The target is a bacterial Mor transcription activator domain-containing protein.

Target sequence: MNISKSKKFTEKHGPGAEPDPVIKEEILKYAKDNELPCALAFQIAKDLSLLPGEVGKTADLMNLRIVKCQLGLFGYKPESKIVAADKDASPELKAAVSEAAIDRRLPCRSAWEIASRFKVRKMTVSSTCEALNIKIKPCQLGAF

Starting minibinder sequence: NSEEFWLLLWDEGDDPLFDALKAAGASILELARLYWEMEARGMSEAEMRRRLEEVLEERRRRQ

In silico complex, binder last:
């Protein structure tokens, strides 16, 4: 057994977990400096007809960091988070976010679904969440 | 900010330049590599847009 694997990876994904070779090959085409942008992870999932979580799991097993979160929540430099509260969001968008949230939390998937339904940018939804003190969790890729 | 520009490159129809690049056959990998190059050079959003317009014109001339 390869005990030299990071404790982080074994705790998160269990002992002996290995990257799926097909997913790993695709990730290596896009990754740079041990980083994989969120959008490229989703493109890989789309191209392979997989759930985004499968790509996120494989990236984590490869010790890659997910960056450039499409909701602006993490993975940016010099500041990790770039989303800011938007207090001027429409009442309809505020209502949709509030109704979909449970315990003041909204899944990333739900934020994307709302963005699609209202035909607004994904970060418009996360900006609305910021203004309403609604936390977005979990990440579809498993990064948070 | 150039980080928000990255977000506009991906699947929303909110930006005519990105839409035109995709229609001209630019691949996702090609655009990602170009963005990383421009980001590494510290280019502003305006500079990145000018570069992408040049890429678009070049692709159209090849047609």
């Amino acid at each position: 057994m390869n005990i030299s694997k990071s404790k982080k990876f074994t705790e998160k994904h269990g002992p002996g977990a290995e990257p799926d070779p097909v997913i790993k090959e695709e990730i290596l085409k896009y990754a740079k400096d041990n980083e994989l942008p969120c959008a490229l992870a989703f493109q890989i999932a789309k191209d392979l007809s997989l759930l985004p979580g499968e790509v996120g799991k494989t990236a984590d097993l490869m010790n890659l960091r997910i960056v450039k979160c499409q909701l602006g929540l993490f993975g940016y430099k010099p500041e990790s988070k770039i989303v800011a509260a938007d207090k001027d969001a429409s009442p309809e968008l505020k209502a949709a976010v509030s109704e979909a949230a449970i315990d003041r939390r909204l899944p990333c998937r739900s934020a994307w679904e709302i963005a699609s339904r209202f035909k607004v940018r994904k970060m418009t939804v996360s900006s609305t969440c910021e203004a309403l003190n609604i936390k977005i969790k979990p990440c579809q890729l498993g990064a948070f | 900010n150039s980080e928000e520009f990255w977000l506009l490159l991906w699947d929303e129809g909110d930006d005519p330049l990105f839409d035109a690049l995709k229609a001209a056959g630019a691949s996702i990998l090609e655009l990602a590599r170009l963005y990383w190059e421009m980001e590494a050079r510290g280019m502003s959003e305006a500079e990145m847009r000018r570069r992408l317009e040049e890429v678009l014109e070049e692709r159209r001339r090849r047609q």

All structures and binding effects described here come from computation rather than measurement.

## Variant 1

The p.Trp6Glu/p.Trp10Val/p.Ile28His variant's predicted affinity for the target decreases. In the starting design, both helix 1 tryptophans cover target Leu40 and its neighbours, while binder Ile28 grazes target Gln43. The variant cannot be placed reliably, plausibly because it gives up so much nonpolar surface. The starting design remains the running best.

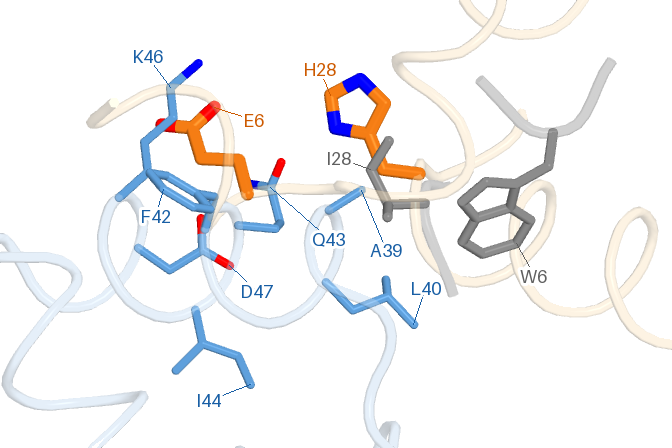
Swaps p.Trp6Glu and p.Ile28His are overlaid on the earlier pose (old side chains gray, new orange) near target Ala39, Leu40 and Gln43 (blue). Only one of the repeated predictions is pictured each time, with dashes for its possible hydrogen bonds; a bond that most other predictions lack is treated as absent in the text.

## Variant 2

For p.Leu29Thr/p.Trp36Arg/p.Glu39Ser, computed binding shows a loss relative to the running best. The original helix 3 residues meet the target at Tyr30, at Lys32, Pro37 and Leu40, and at Lys68, respectively. No dependable pose emerges, and polar replacements probably suit the first two, largely nonpolar sites poorly.

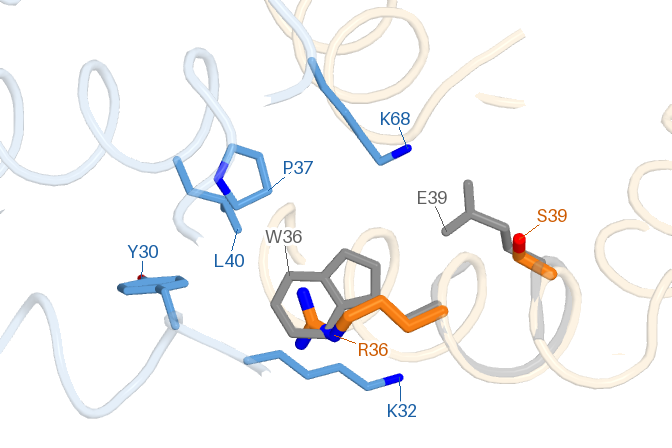
Swaps p.Trp36Arg and p.Glu39Ser are overlaid on the earlier pose near target Pro37, Leu40 and Lys68.

## Variant 3

With p.Leu7Phe/p.Asp11Ile, predicted binding weakens. Binder Leu7 originally rests against target Gln70 and Met123, and loop residue Asp11 forms a salt bridge with target Lys122. Isoleucine cannot pair with that charge and phenylalanine may fit badly, although the new contacts are unresolved.

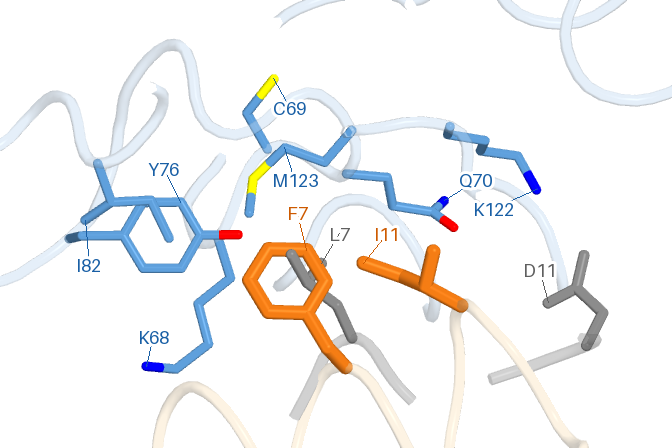
Swaps p.Leu7Phe and p.Asp11Ile appear with target Gln70, Lys122 and Met123.

## Variant 4

With p.Leu7Met/p.Ala32Glu, the binder's modelled hold on the target loosens, and its placement becomes uncertain. Methionine may not reproduce leucine's fit against target Gln70 and Met123. Alternatively, glutamate may bring an unfavorable charge beside target Leu40, which binder Ala32 only brushes.

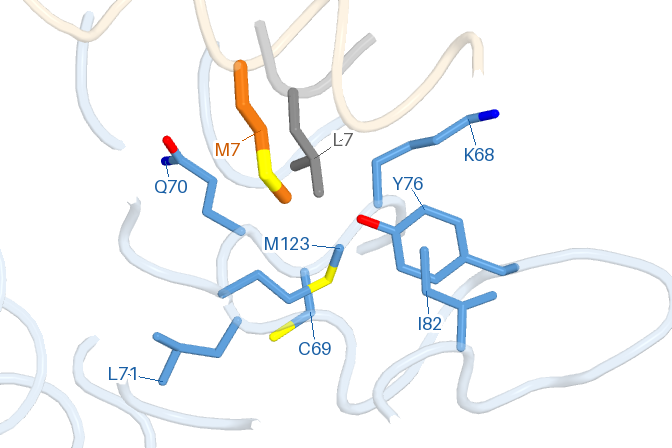
Swap p.Leu7Met appears with target Gln70 and Met123.

## Variant 5

The predicted grip of the p.Glu12Arg/p.Ile28Asn/p.Ala32Ile variant neither tightens nor loosens. Binder Ile32 packs against target Ala39 and Leu40, Arg12 grazes target Arg121, and Asn28 has no stable partner. Binder Trp36 gains a hydrogen bond to the target Tyr30 backbone, but helix 1 loses some packing, possibly cancelling the gains. The swaps are not kept.

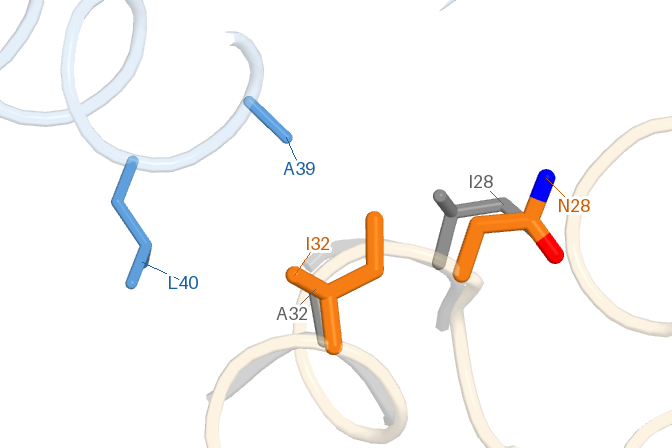
Swaps p.Ala32Ile and p.Ile28Asn appear with target Ala39 and Leu40, the old binder overlaid on the new pose.

## Variant 6

Relative to the running best, p.Glu3Trp/p.Glu39Tyr makes the computed interaction weaker. Both binder glutamates, on helices 1 and 3, originally form salt bridges with target Lys68. No reliable pose results, perhaps because two bulky, neutral rings leave that lysine without either acidic partner.

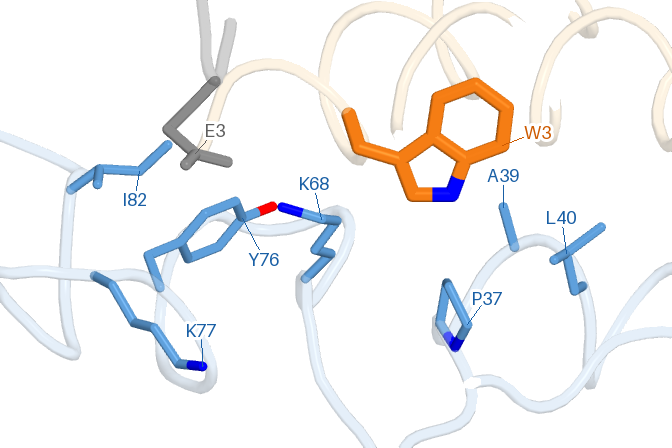
Swap p.Glu3Trp is overlaid on the earlier pose near target Lys68 and Tyr76.

## Variant 7

The p.Leu29Thr/p.Trp36Arg variant's predicted affinity decreases, and its pose is unresolved. Binder Glu39 is intact, so these two swaps from variant 2 suffice for a loss. Threonine probably covers target Tyr30 less well, and arginine replaces a ring on target Pro37 and Leu40 with a positive charge near target Lys32.

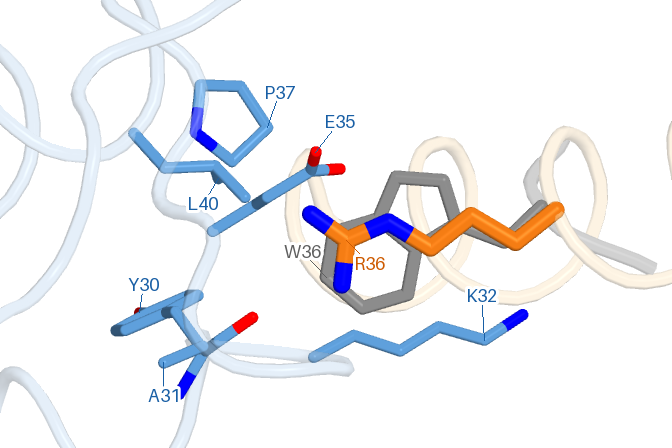
Swap p.Trp36Arg is overlaid on the earlier pose near target Lys32, Pro37 and Leu40.

## Variant 8

For p.Glu3Gly/p.Leu8Pro/p.Glu39Ile, modelled binding falls below that of the running best. The swaps remove both acids that pair with target Lys68 and the leucine lying against target Arg121. Glycine and proline may also destabilize helix 1, though no trustworthy pose is available to confirm this.

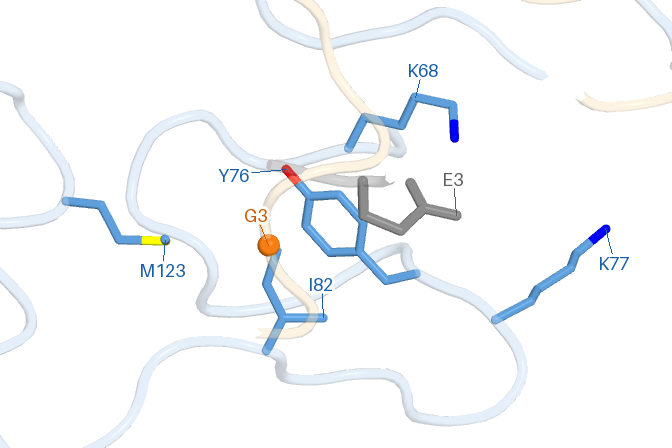
Swap p.Glu3Gly is overlaid on the earlier pose near target Lys68 and Tyr76.

## Variant 9

With p.Leu8Gln/p.Leu29Ala/p.Glu39Lys, predicted binding weakens. The binder loses the leucines that contact target Arg121 and Tyr30, and its new lysine could repel target Lys68. The complex is too uncertain to separate these effects.

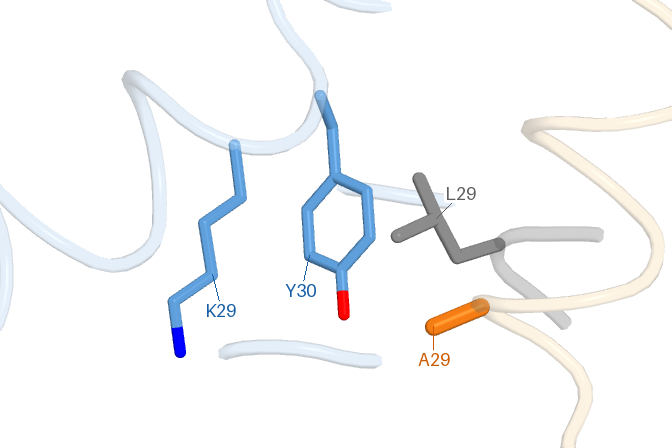
Swap p.Leu29Ala appears with target Lys29 and Tyr30.

## Variant 10

With p.Ala32Val/p.Tyr35Trp, the binder's computed hold is essentially unchanged. On helix 3, Val32 meets target Leu40 more fully than alanine does, while Trp35 loses tyrosine's faint contact with target Lys68. Binder Glu4 also leaves target Met123. A larger nonpolar residue at position 32 again accompanies no net gain, and neither swap is kept.

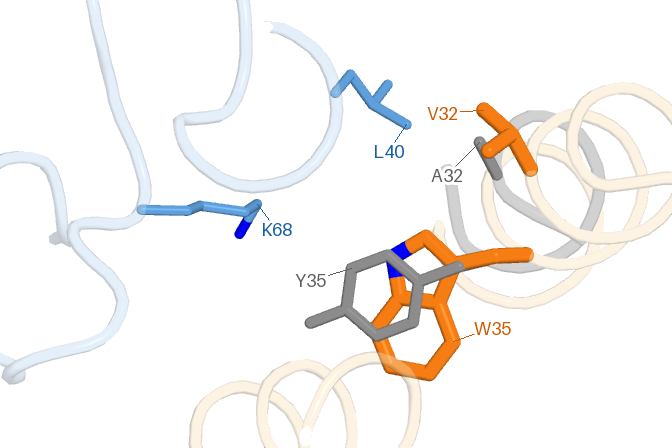
Swaps p.Ala32Val and p.Tyr35Trp appear with target Leu40 and Lys68.

## Variant 11

The predicted grip of the p.Glu4Met/p.Glu12His/p.Trp36Lys variant loosens, leaving no clear pose. Originally, binder Glu4 lies against target Met123 and Glu12 has no stable partner. Replacing the ring over target Pro37 and Leu40 with a charged chain is a plausible cause, but is not tested alone.

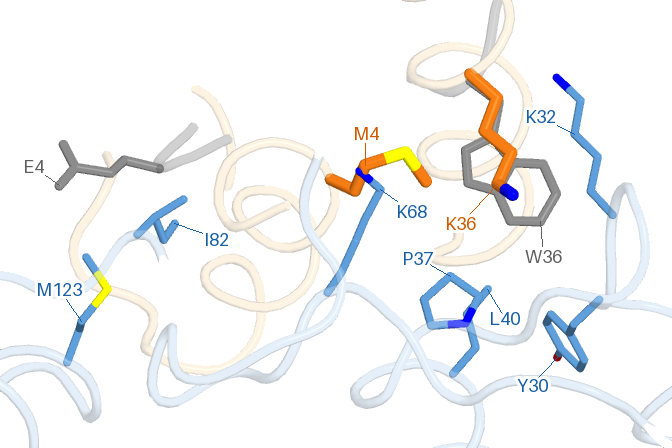
Swaps p.Trp36Lys and p.Glu4Met are overlaid on the earlier pose near target Pro37, Leu40 and Met123.

## Variant 12

Relative to the running best, p.Glu4Tyr/p.Trp10Phe makes the modelled interaction neither stronger nor weaker. Binder Tyr4 preserves the contact with target Met123, while Phe10 keeps target Ala39 but loses Leu40. A smaller aromatic ring therefore seems adequate at position 10. The swaps are not retained.

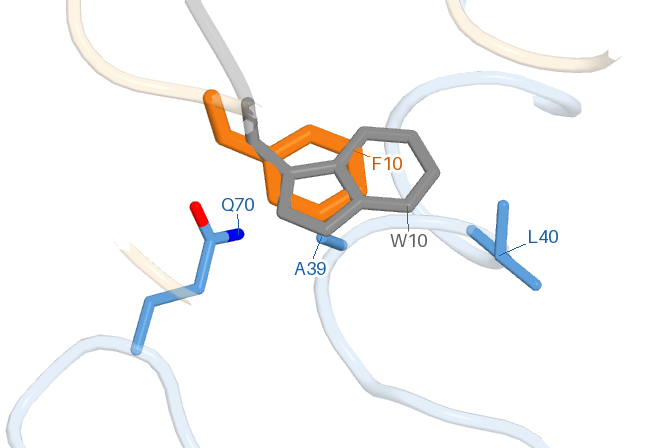
Swap p.Trp10Phe appears with target Ala39, Leu40 and Gln70.

## Variant 13

The p.Glu4Phe/p.Trp10Phe/p.Glu39Asp variant's predicted affinity is maintained. Binder Phe10 here reaches both target Ala39 and Leu40, whereas Phe4 and Asp39 make no lasting contact. The salt bridge from position 39 to target Lys68 thus appears dispensable, at least with binder Glu3 present. The starting design is still the running best.

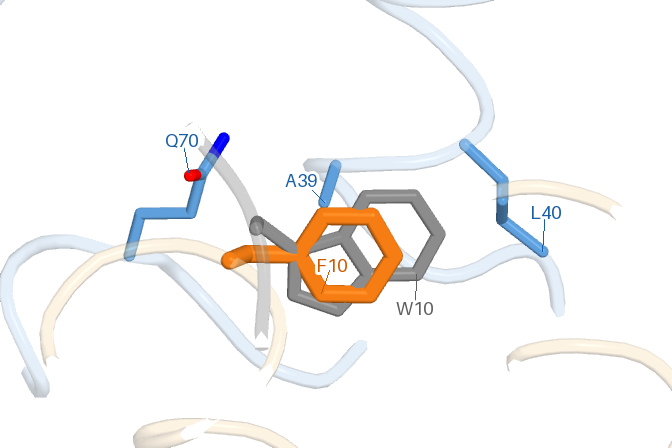
Swap p.Trp10Phe is shown beside target Ala39, Leu40 and Gln70.

## Variant 14

For p.Leu7Ile/p.Leu29Thr/p.Trp36Arg, the computed result is a loss of binding relative to the running best. Isoleucine at the position facing target Gln70 and Met123 does not rescue the pair from variant 7. The pose is again unresolved, probably reflecting disrupted packing around target Tyr30 and Leu40.

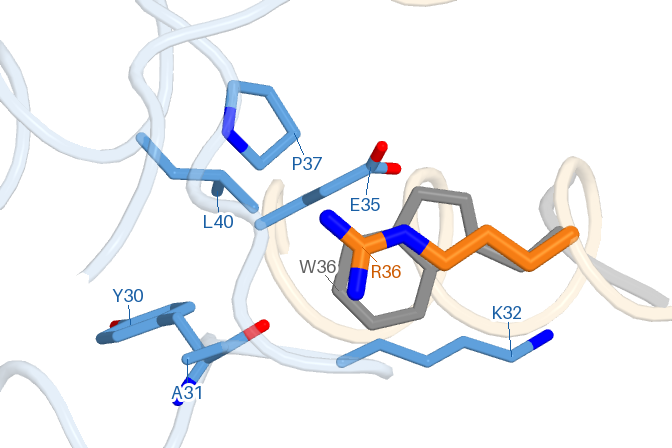
Swap p.Trp36Arg is overlaid on the earlier pose near target Tyr30, Pro37 and Leu40.

## Variant 15

With p.Glu3Asp/p.Glu4His/p.Asp14Gln, predicted binding improves greatly. Binder Asp3, though shorter, keeps the salt bridge to target Lys68 and the contact with Tyr76. Binder His4 still rests on target Met123 and adds a backbone hydrogen bond to target Arg121. In the binder's loop, Asp14 only grazes that arginine, whereas the longer, neutral Gln14 lies against target Val120 and Arg121 and hydrogen bonds to the Lys119 backbone. Its amide can donate such a bond, which a carboxylate cannot.

Nearby, binder Asp11 gains a salt bridge to target Arg121, and both Asp11 and Trp10 add backbone-mediated hydrogen bonds with target Lys122. This network plausibly outweighs the lost contacts of binder Trp36 with target Lys32 and binder Glu39 with target Lys68. No single swap can be credited, and all three pass into the new running best.

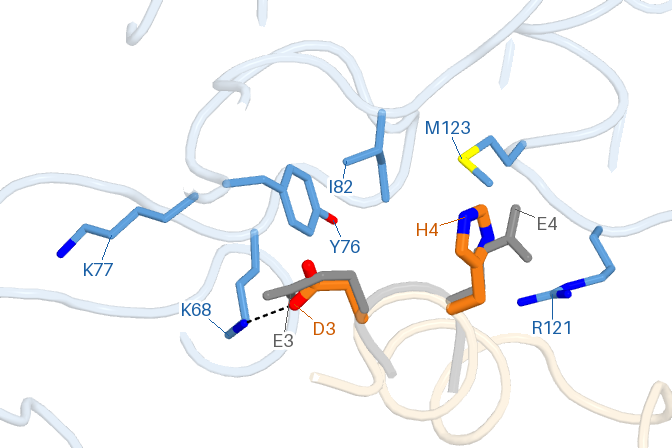
Swaps p.Glu3Asp and p.Glu4His appear with target Lys68, Tyr76, Arg121 and Met123.

## Variant 16

With p.Trp6Tyr/p.Arg33Glu, the binder's modelled hold tightens. Binder Trp6 packs against target Pro37, Leu40 and Lys68, whereas Tyr6 only skims target Pro37, Ala39 and Lys68. Binder Glu33 lacks arginine's contact with target Tyr30, which binder Trp36 also leaves. These contacts do not explain the gain. Both swaps join the running best.

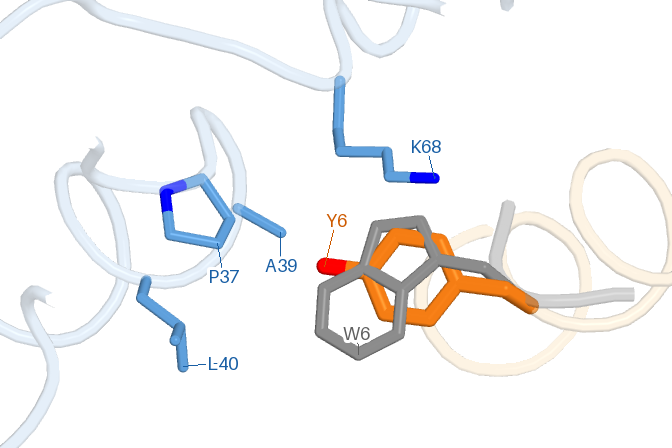
Swap p.Trp6Tyr appears with target Pro37, Ala39, Leu40 and Lys68.

## Variant 17

The predicted grip of the p.Asp3Met/p.Leu8Asp variant loosens sharply. Binder Met3 contacts target Tyr76 and Ile82 but forfeits the Lys68 salt bridge. Binder Asp8 replaces leucine's packing against target Arg121 with a salt bridge, while binder His4 and Asp11 lose their bonds to that arginine and Gln14 leaves target Val120. The new acid may compete with the existing network, although either swap could drive the loss. Neither is kept.

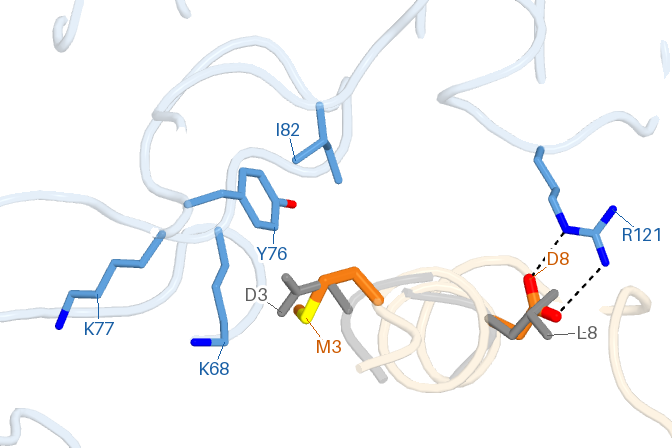
Swaps p.Asp3Met and p.Leu8Asp appear with target Lys68, Tyr76, Ile82 and Arg121.

## Variant 18

Relative to the running best, p.Trp10Glu/p.Gln14Asp/p.Trp36Arg makes the computed interaction far weaker. Charges replace both tryptophans covering target Leu40, and the amide that bonds to the target Lys119 backbone is removed. No credible pose remains, probably because two parts of the interface suffer together.

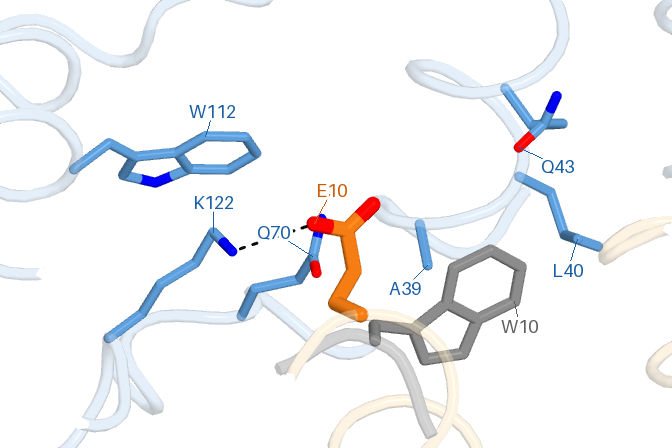
Swap p.Trp10Glu appears with target Ala39, Leu40 and Lys122.

## Overall best design

Variant 16 is the overall best, with predicted binding far stronger than that of the starting design. It carries p.Glu3Asp, p.Glu4His, p.Trp6Tyr, p.Asp14Gln and p.Arg33Glu.

Final sequence: NSDHFYLLLWDEGQDPLFDALKAAGASILELAELYWEMEARGMSEAEMRRRLEEVLEERRRRQ

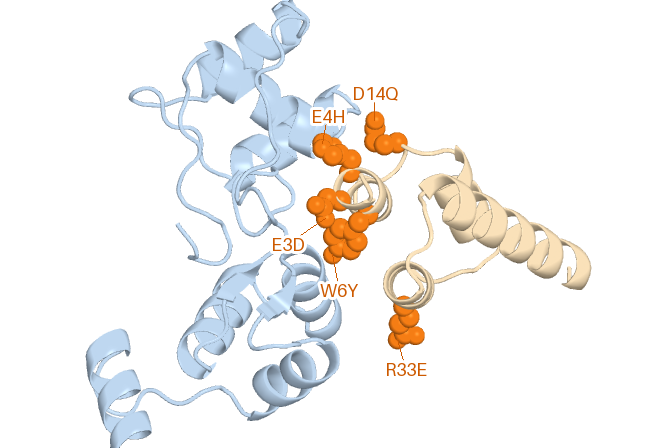
The final complex shows the target in pale blue and the binder in pale orange, with side chains that differ from the start as orange spheres.

The predictions favor a binder that combines a polar network along target Lys119 to Met123 with nonpolar cover over target Tyr30, Ala39 and Leu40. On the binder, the network uses His4, an acid at position 11 and an amide at 14, supported by Leu7 and Leu8. The cover comes from aromatic rings at positions 10 and 36 and leucine at 29. An acid at binder position 3 pairs with target Lys68, whereas the salt bridge from position 39 appears optional and tyrosine suffices at 6.

The predictions disfavor positive charge at binder position 36, losing the ring at 10, removing the acid at 3 or 11, and replacing the leucines at 7, 8 or 29. Because every variant combines swaps, these preferences for individual positions remain inferences.